Antibody Fv design against an XRE family transcriptional regulator

This site on an XRE family transcriptional regulator is polar and largely acidic. Glutamates and asparagines lie among a few aromatic, aliphatic and basic side chains, spread over helices, strands and loops. A binder has to replace the water around these groups with suitable partners while finding enough nonpolar surface to rest on.

Target sequence: MSIKAKTKGFIKIKGINLTSYATLKGTSKSNLHQKIIKDKIYLKDLVELCSEYNCRVSIIDNRTDKELVSYNEYDINPAMDPADKEQQ

Starting Fv: VH: EVQLVESGAEVKKPGASVKVSCKASGYTFTYVNIHWVRQAPGQRLEWMGWIKPRTGSTKYSQKFQDRVTITRDTSASTAYMELSSLRSEDTAIYYCARERARGRRPTGGSNNGALLYWGQGTLVTVSS VL: QSALTQPASVSGSPGQSITISCTGTSSDIVNGNGLSWFQQHPGKAPKLMLYDVSKRPSGVSSRFSGSKSGNTASLTISGLQAEDEADYYCSSYTITNKLVFGGGTKLTVL

This is the structural model for those sequences.
């Protein structure tokens, strides 16, 4: 299973409208599709896509199944400052 | 202190529309999703939809998608829910609610649907 | 459409433990960690008691705990107190980015 096939799978599972997302990104559906099929979806792009559809990108330790770190839109836009620190 | 303050109670006739506002304070408005949830007298909570204030993206309940519009004004830190073609069964308290903020923690659980802060509720009464 | 089923009512005596169940009609509605519990007293907005199945927000008593097994999530209240008498709702955040509430459970403290 290729990276592009898994990216397309995620888009299908979440029912993502590529035209709508491309508009949000200021690009065309065609340009966005080309990025996917040419494996030009980098970590930043994936984090942005996931965040828009209320997902996150996580690194999981295979030994413990524990999430070691996750990435969200705050990691891409350092100037974004959360309004508060919500308690666990 | 995070607060969500909703607009006042409304009395409407069948066929009219209502637009409830939800003014947020105590946090950066664009960072956290806001949901709209209603509760008819003596009934269960019903989810209506959410908005991502940073982008304006929305998701609606299938039940309400033909009649509900959720919007926001980022300069006013305010979300809106408009329900059209009102019927008597739309008589309910309408809540806005904000998800738990995740921030920049190294790890985190799901904040999706974790509605930590709630407005006081807006009673909308639909009567002929 | 997917639904969450809760018992209509449960009761217990002060000091006892009680459990409220929340069962999904399909495996994907309780699947994952997008499950929350809310407490609602009459005339008040709901209060988030648990999120992510078992995590407590700040200010929520450790008497409230949560778990999940298969299609069923559970809220357990230990050391039951009179102020715990309220309606309790589960909710699940679905794969299609929608939120679903259970029908609610009225807890009576006898």
């Amino acid at each position: 299973m290729s990276i592009k096939a898994k990216t397309k799978g995620f888009i299908k599972i979440k029912g993502i409208n590529l035209t709508s997302y491309a508009t949000l990104k200021g690009t065309s559906k065609s340009n966005l599709h080309q990025k996917i099929i040419k494996d030009k979806i980098y970590l930043k792009d994936l984090v942005e896509l996931c965040s828009e559809y209320n997902c996150r990108v996580s690194i999981i330790d295979n030994r413990t199944d524990k999430e070691l770190v996750s990435y969200n839109e705050y990691d891409i836009n350092p100037a974004m400052d959360p309004a508060d620190k919500e308690q666990q | 202190e995070v607060q969500l303050v909703e607009s006042g109670a409304e009395v409407k006739k069948p066929g009219a529309s209502v637009k409830v506002s939800c003014k947020a304070s105590g946090y950066t408005f664009t960072y956290v999703n806001i949901h709209w949830v209603r509760q008819a007298p003596g009934q269960r909570l019903e989810w209506m939809g959410w908005i991502k204030p940073r982008t304006g993206s929305t998701k609606y309940s299938q039940k309400f998608q033909d009649r509900v519009t959720i919007t926001r004004d980022t300069s006013a830190s305010t979300a809106y829910m408009e329900l059209s073609s009102l019927r008597s069964e739309d008589t309910a308290i309408y809540y806005c609610a904000r998800e738990r903020a995740r921030g920049r923690r190294p790890t985190g659980g799901s904040n999706n649907g974790a509605l930590l802060y709630w407005g006081q509720g807006t009673l909308v009464t639909v009567s002929s | 459409q997917s639904a969450l089923t809760q018992p209509a009512s449960v009761s217990g005596s002060p000091g006892q433990s009680i459990t409220i169940s929340c069962t999904g009609t399909s495996s994907d509605i309780v699947n994952g960690n997008g499950l929350s519990w809310f407490q609602q007293h009459p005339g008040k907005a709901p209060k988030l008691m648990l999120y992510d199945v078992s995590k407590r927000p700040s200010g929520v008593s450790s008497r409230f705990s949560g778990s999940k097994s298969g299609n069923t999530a559970s809220l357990t209240i230990s050391g039951l107190q009179a102020e715990d008498e309220a309606d309790y709702y589960c909710s699940s955040y679905t794969i299609t980015n929608k939120l679903v509430f259970g029908g609610g459970t009225k807890l009576t403290v006898l």

All structures are models, and computation, not measurement, decides whether a change strengthens, weakens or maintains predicted binding. Binder residues are marked HC (heavy chain) or LC (light chain), and unmarked residues belong to the target. Numbering runs sequentially along each chain rather than by an antibody scheme.

At the start, CDR-H2 gathers around E52, CDR-H1 meets Y74 and N54, and CDR-L3 reaches I13 and K14. The long CDR-H3 follows the E67 to S70 stretch and extends to E86.

Candidate 1. HC R104G + HC Y117E underperforms the starting design in silico. In CDR-H3, HC R104 lies against Y74 and P78 and hydrogen-bonds to the backbone of N77, P78 and M80, while HC Y117 rests on E86. Glycine removes the arginine's reach, and glutamate could repel E86. The variant has no reliable pose, so both explanations are inferences, and the start remains the running best.

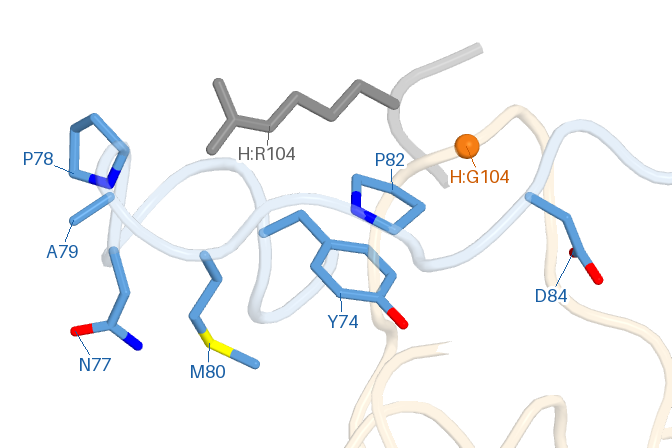
HC R104G is overlaid on the earlier pose near Y74, N77, P78 and M80, with the old side chain gray, the new residue orange and target residues blue. The close-ups each come from a single predicted structure, whose polar contacts are dashed; only those that persist from model to model count as bonds in the text.

Candidate 2. HC S57H + HC P106L + LC N97D outperforms the start in silico. In CDR-H2, histidine keeps the serine's hydrogen bond to E52, adds one to its backbone and packs against L24, E52 and Y53. HC L106 preserves the backbone pairing with S70 and adds nonpolar contact with V69. In CDR-L3, LC D97 trades hydrogen bonds to K14 and the Y53 backbone for a salt bridge to K14. Any of these could contribute, and all three enter the running best.

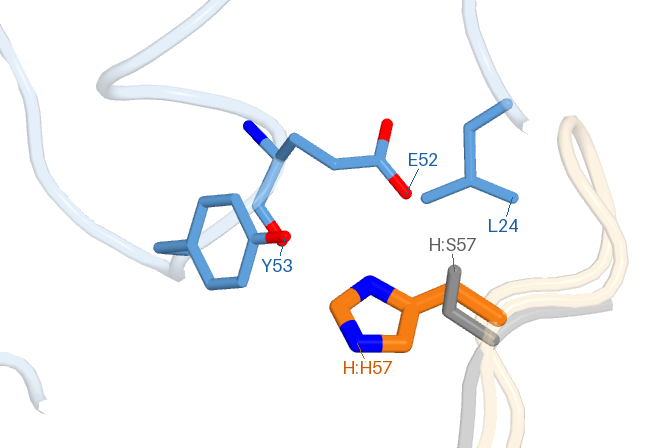
HC S57H is shown with L24, E52 and Y53.

Candidate 3. HC Y31I + HC H57F underperforms the running best by a wide margin in silico. In CDR-H1, isoleucine keeps the contacts with Y74 and adds M80. Phenylalanine still covers L24 and Y53 but cannot hydrogen-bond to E52, and HC K52 loses its bond to N54. HC R102 also comes close to the like-charged R56. The lost polar contacts are a plausible cause, though the two changes are not separated.

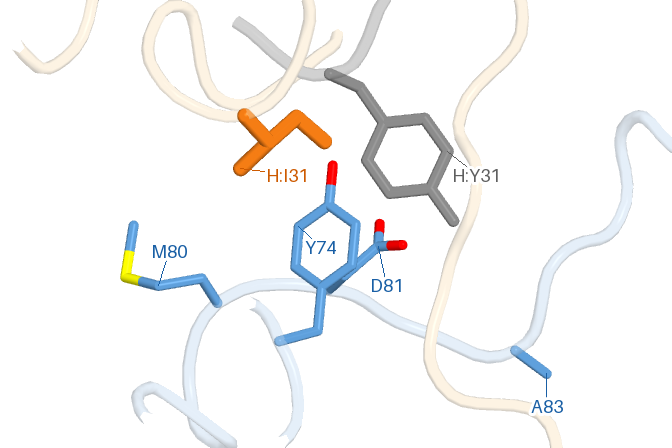
HC Y31I is shown with Y74, M80, D81 and A83.

Candidate 4. HC Y31V + HC R102K performs about level with the running best in silico. Valine retains the backbone hydrogen bond and packing with Y74 and also meets M80, suggesting that an aromatic ring is dispensable here. HC position 102, in CDR-H3, only grazes the target with either basic side chain. Neither change is kept.

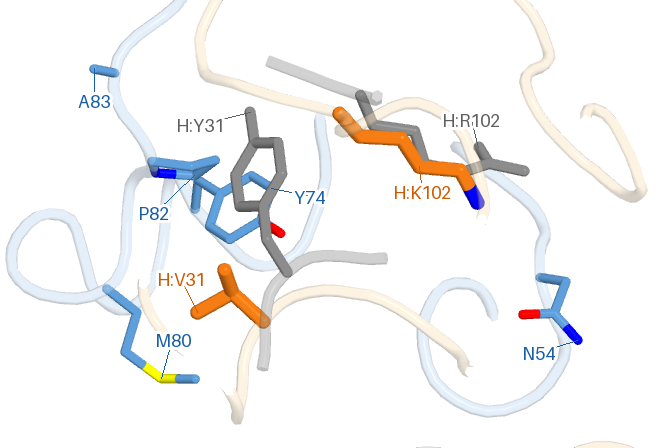
HC Y31V + HC R102K is shown with N54, Y74, M80 and P82.

Candidate 5. With HC G103N + LC D97L, the design underperforms heavily in silico. HC G103 had offered a backbone hydrogen bond to N72, and LC D97 a salt bridge to K14. Leucine cannot pair with that lysine, and asparagine may alter the CDR-H3 backbone. No dependable pose emerges to show which matters more.

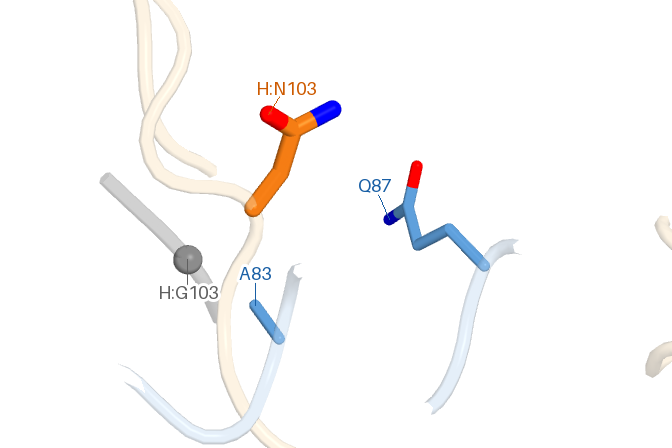
HC G103N is shown with A83 and Q87.

Candidate 6. HC N33S + HC G109D + HC N112Q roughly matches the running best in silico. The shorter HC S33 loses the hydrogen bond to N54, and HC Q112 packs against N54 instead of bonding to its backbone. HC D109 only brushes R56 and Q87. LC D97 picks up a hydrogen bond to N54, which may offset these losses and several others nearby. The changes are not carried forward.

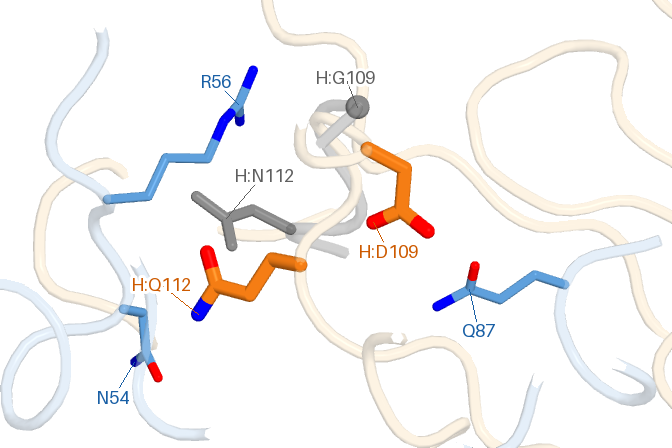
HC N112Q + HC G109D is shown with N54, R56 and Q87.

Candidate 7. HC T28K + LC I95Y underperforms in silico. HC T28 only skims D81, and lysine finds no lasting contact despite its complementary charge. LC Y95 still packs on I13 but loses the backbone hydrogen bond that isoleucine made to K14. The larger ring may shift CDR-L3 enough to break it.

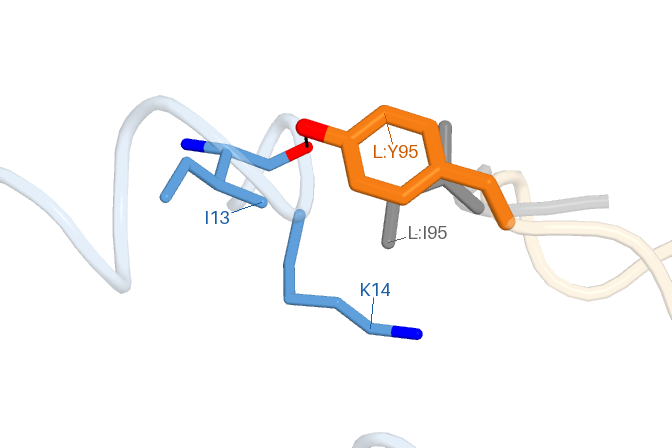
LC I95Y is shown with I13 and K14.

Candidate 8. HC H57R + HC G103D holds about even in silico. Arginine forms a salt bridge with E52 and keeps the bond to its backbone and the packing on Y53, while HC T55 takes over contact with L24. HC D103 gives up the backbone bond to N72 and lies against Q87, and HC R98 gains a salt bridge to D84. Gains and losses appear to balance, so the running best stands.

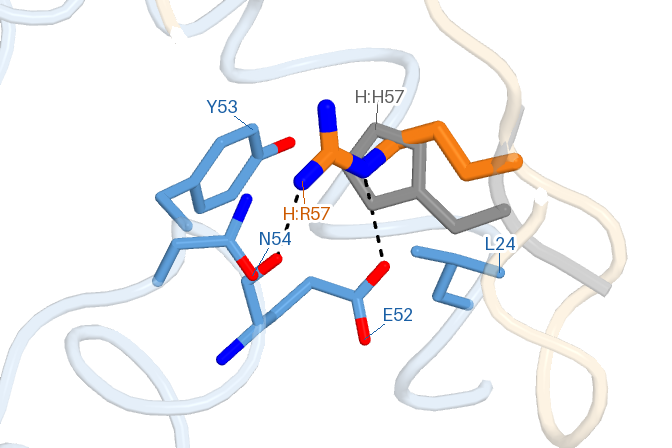
HC H57R is shown with L24, E52, Y53 and N54.

Candidate 9. HC H57Y + HC R104Q falls well short, underperforming the running best in silico. Tyrosine may be too long to reproduce the histidine's fit against L24, E52 and Y53. Glutamine shortens and neutralizes an arginine that bonds to the P78 backbone and packs on P82. The modelled placement is too uncertain to confirm either idea.

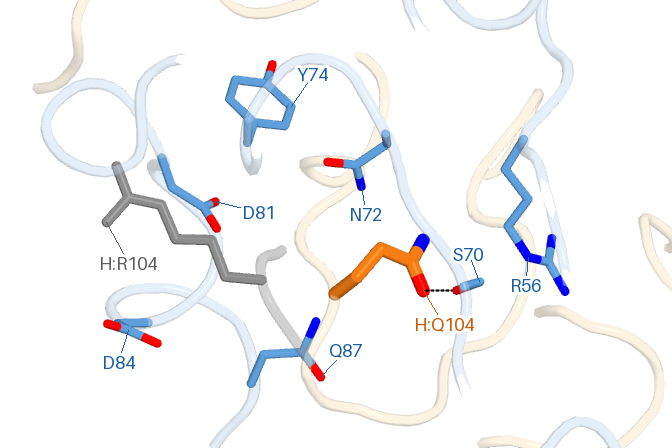
HC R104Q is shown with N72, Y74, D81 and D84.

Candidate 10. HC H57D + LC D97Q also underperforms severely in silico. Aspartate puts a negative charge where histidine bonded to E52, and glutamine removes the charge that paired with K14. Both look electrostatically unfavorable, but there is no trustworthy pose in which to check.

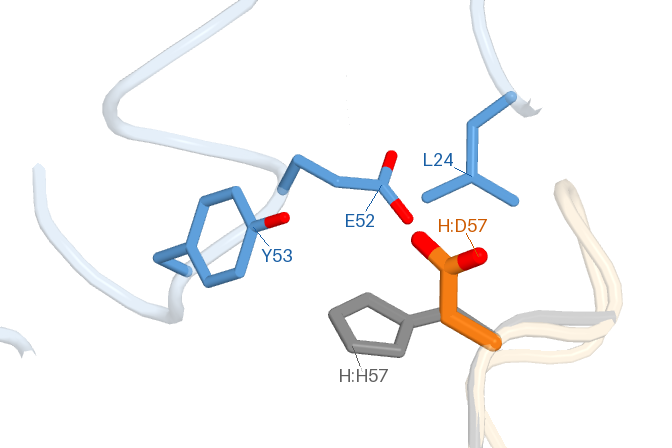
HC H57D is overlaid on the earlier pose beside L24, E52 and Y53.

Candidate 11. HC T107Y + HC G108W underperforms in silico. Threonine had packed against E67 and L68, and the glycine backbone had bonded to R56, E67 and S70. The two aromatics make only glancing contact with E67, and the neighboring HC L106 loses its backbone pairing with S70. Their bulk probably keeps CDR-H3 from lying close along the target strand.

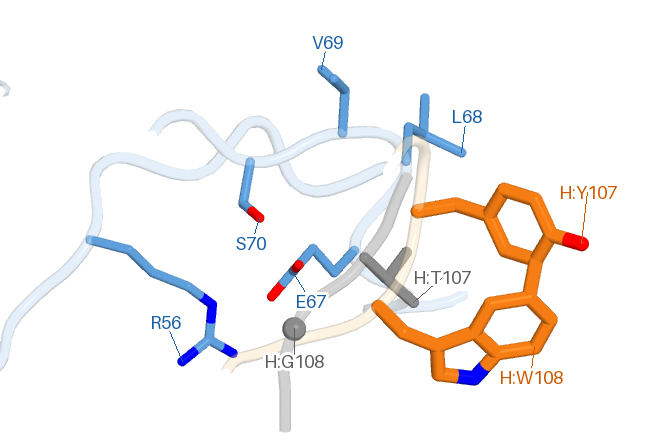
HC T107Y + HC G108W is shown with R56, E67, L68, V69 and S70.

Candidate 12. For HC R54V + HC G103K + LC D97M, the result is marked underperformance in silico. Valine cannot keep the CDR-H2 salt bridge to E52, nor methionine the one to K14, and lysine replaces the glycine that bonded to N72. Losing both ion pairs is a reasonable explanation, although the pose is unresolved and no single change can be blamed.

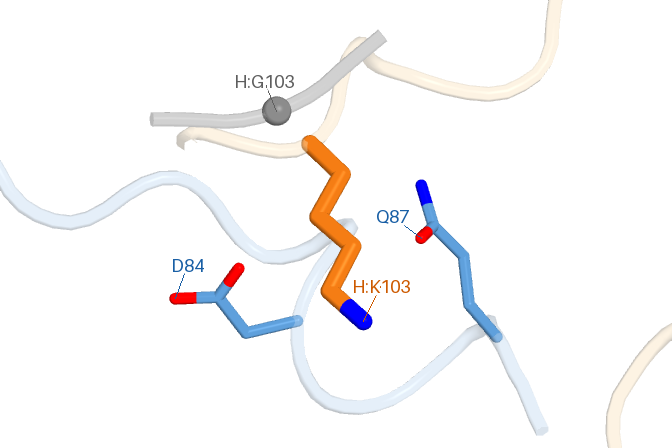
HC G103K is shown with D84 and Q87.

Candidate 13. HC T30I + LC L99W outperforms the running best in silico. Neither position, in CDR-H1 and CDR-L3 respectively, holds a steady target contact before or after, so direct contacts do not explain the gain. Elsewhere, HC S110 now bonds to E73 and packs on Y74, and LC I95 packs on K14, while HC Y31 releases Y74 and HC N33 loses its bond to N54. The larger hydrophobic side chains may reposition the loops. Both are carried forward.

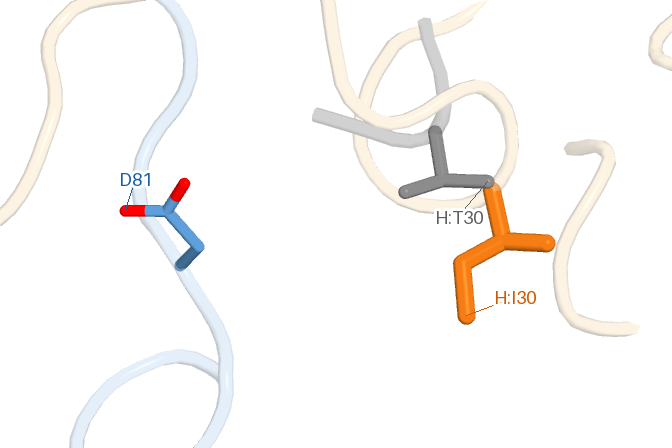
HC T30I is shown with D81.

Candidate 14. HC N33L + HC S110H + HC N111F underperforms the new running best in silico. Histidine loses the serine's hydrogen bond to E73 and its packing on N72 and Y74, suggesting a poor fit for the larger ring. Leucine and phenylalanine replace lightly engaged asparagines without gaining firm contacts. HC Y31 returns to Y74 and HC K52 trades its N54 bond for a salt bridge to E73, apparently without making up the loss.

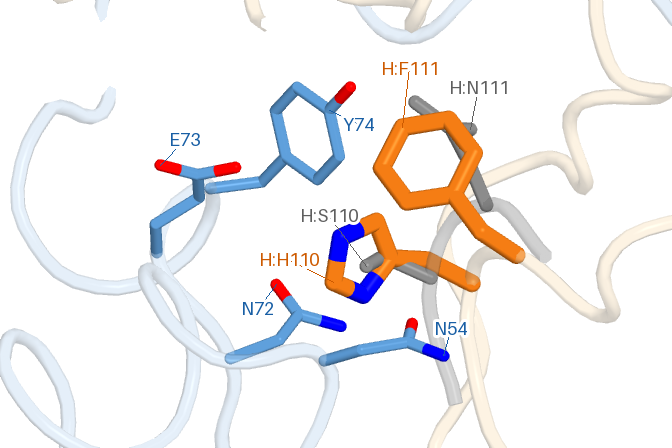
HC S110H + HC N111F is shown with N54, N72, E73 and Y74.

Candidate 15. HC H57S + HC T107V likewise underperforms in silico. Serine bonds to E52 but gives up the packing on L24, E52 and Y53, whereas valine keeps the threonine's contacts with E67 and L68. This points to the value of the histidine ring, with the caveat that HC S110 and HC Y117 also lose contacts.

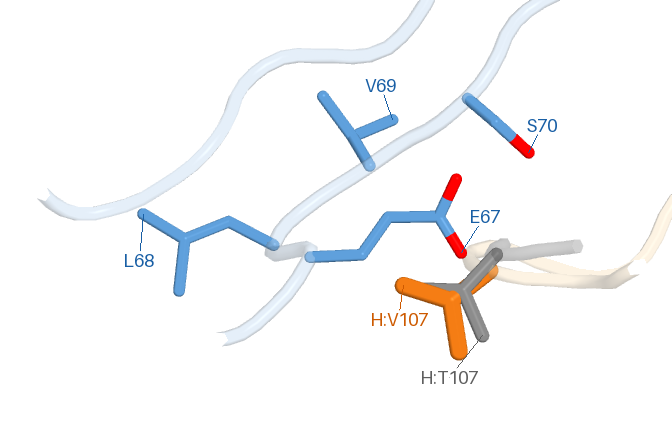
HC T107V is shown with E67, L68, V69 and S70.

Candidate 16. HC T28I + HC K52Y underperforms by a large margin in silico. Isoleucine gains packing on M80 and D81. Tyrosine still lies against E52 but bonds to E73 in place of N54, and it removes a positive charge from an acidic neighborhood. HC H57 loses its bond to E52, and HC R104 its bonds to the P78 and M80 backbone. The added packing seems unable to repay these polar losses.

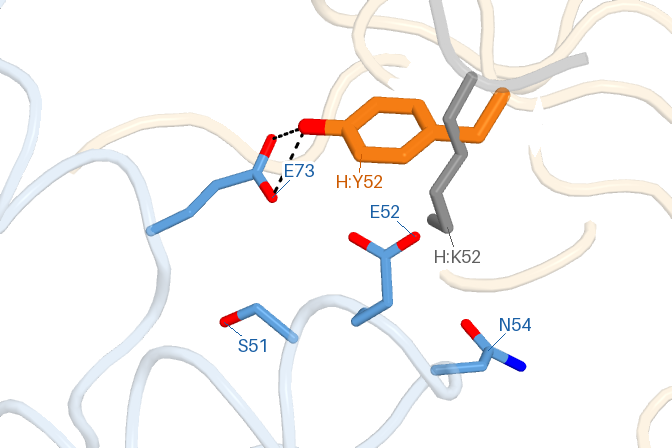
HC K52Y is shown with S51, E52, N54 and E73.

Candidate 17. HC V32P + HC R102P outperforms the running best in silico. HC R102 had only skimmed Q87, whereas proline packs against N72 and Y74. HC P32 moves from no steady contact to a light touch on Y74. HC Y31 regains Y74, HC N33 regains its bond to N54, and HC R54 adds a salt bridge to E73, although HC G108 loses bonds to E67 and S70 and HC R104 leaves Y74. The prolines may stiffen their loops in a useful shape, and both are kept.

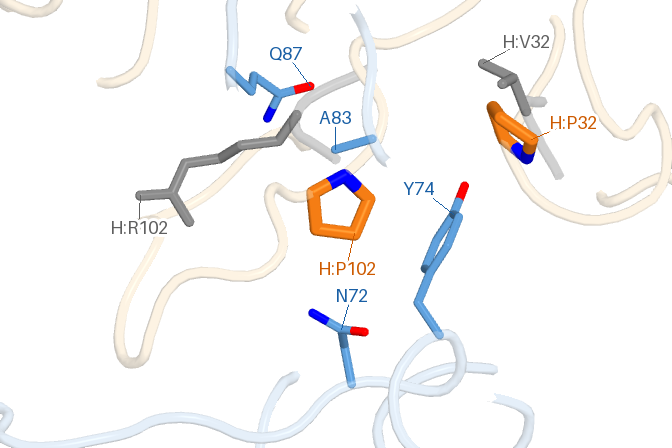
HC R102P + HC V32P is shown with N72, Y74, A83 and Q87.

Candidate 17 is the best design overall, carrying HC T30I + HC V32P + HC S57H + HC R102P + HC P106L + LC N97D + LC L99W. It far outperforms the start in silico, though its predicted interface is only moderately confident.

Final Fv: VH: EVQLVESGAEVKKPGASVKVSCKASGYTFIYPNIHWVRQAPGQRLEWMGWIKPRTGHTKYSQKFQDRVTITRDTSASTAYMELSSLRSEDTAIYYCARERAPGRRLTGGSNNGALLYWGQGTLVTVSS VL: QSALTQPASVSGSPGQSITISCTGTSSDIVNGNGLSWFQQHPGKAPKLMLYDVSKRPSGVSSRFSGSKSGNTASLTISGLQAEDEADYYCSSYTITDKWVFGGGTKLTVL

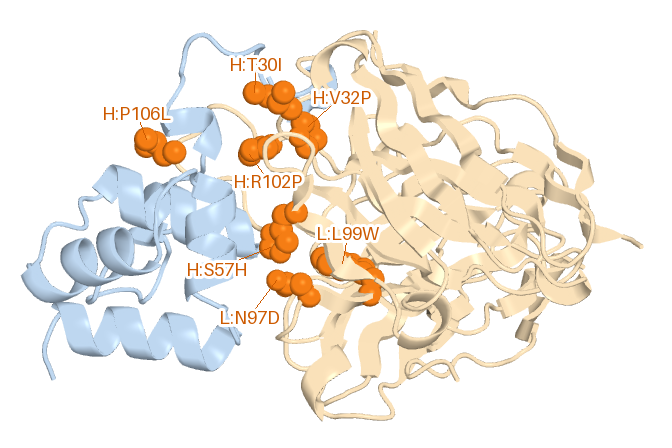
The whole final complex is shown with the target pale blue, the binder pale orange and side chains that differ from the start as orange spheres.

The predictions favor hydrogen-bond donors and positive charge around E52, N54 and E73, supplied by HC K52, HC R54 and HC T55. HC position 57 appears to need both packing and a suitably placed donor to E52: histidine serves, and arginine is tolerated alongside HC G103D. K14 calls for the opposite charge, from LC D97, with LC I95 packing on I13 and K14.

Along the target strand, the models favor HC L106 against V69 with its backbone paired to S70, followed by small residues at HC positions 107 and 108. Y74 takes nonpolar contact from HC Y31, HC A101 and HC P102, and HC L116 and HC Y117 meet E86. The accompanying HC I30, HC P32 and LC W99 are worth retaining despite little or no direct contact.

The predictions argue against acidic side chains facing E52 or E86, removing the charge at HC position 52 or 54 or LC position 97, and bulky rings at HC positions 107, 108 and 110 or LC position 95. Every candidate here combines changes, so these preferences are better supported as patterns than as verdicts on single residues.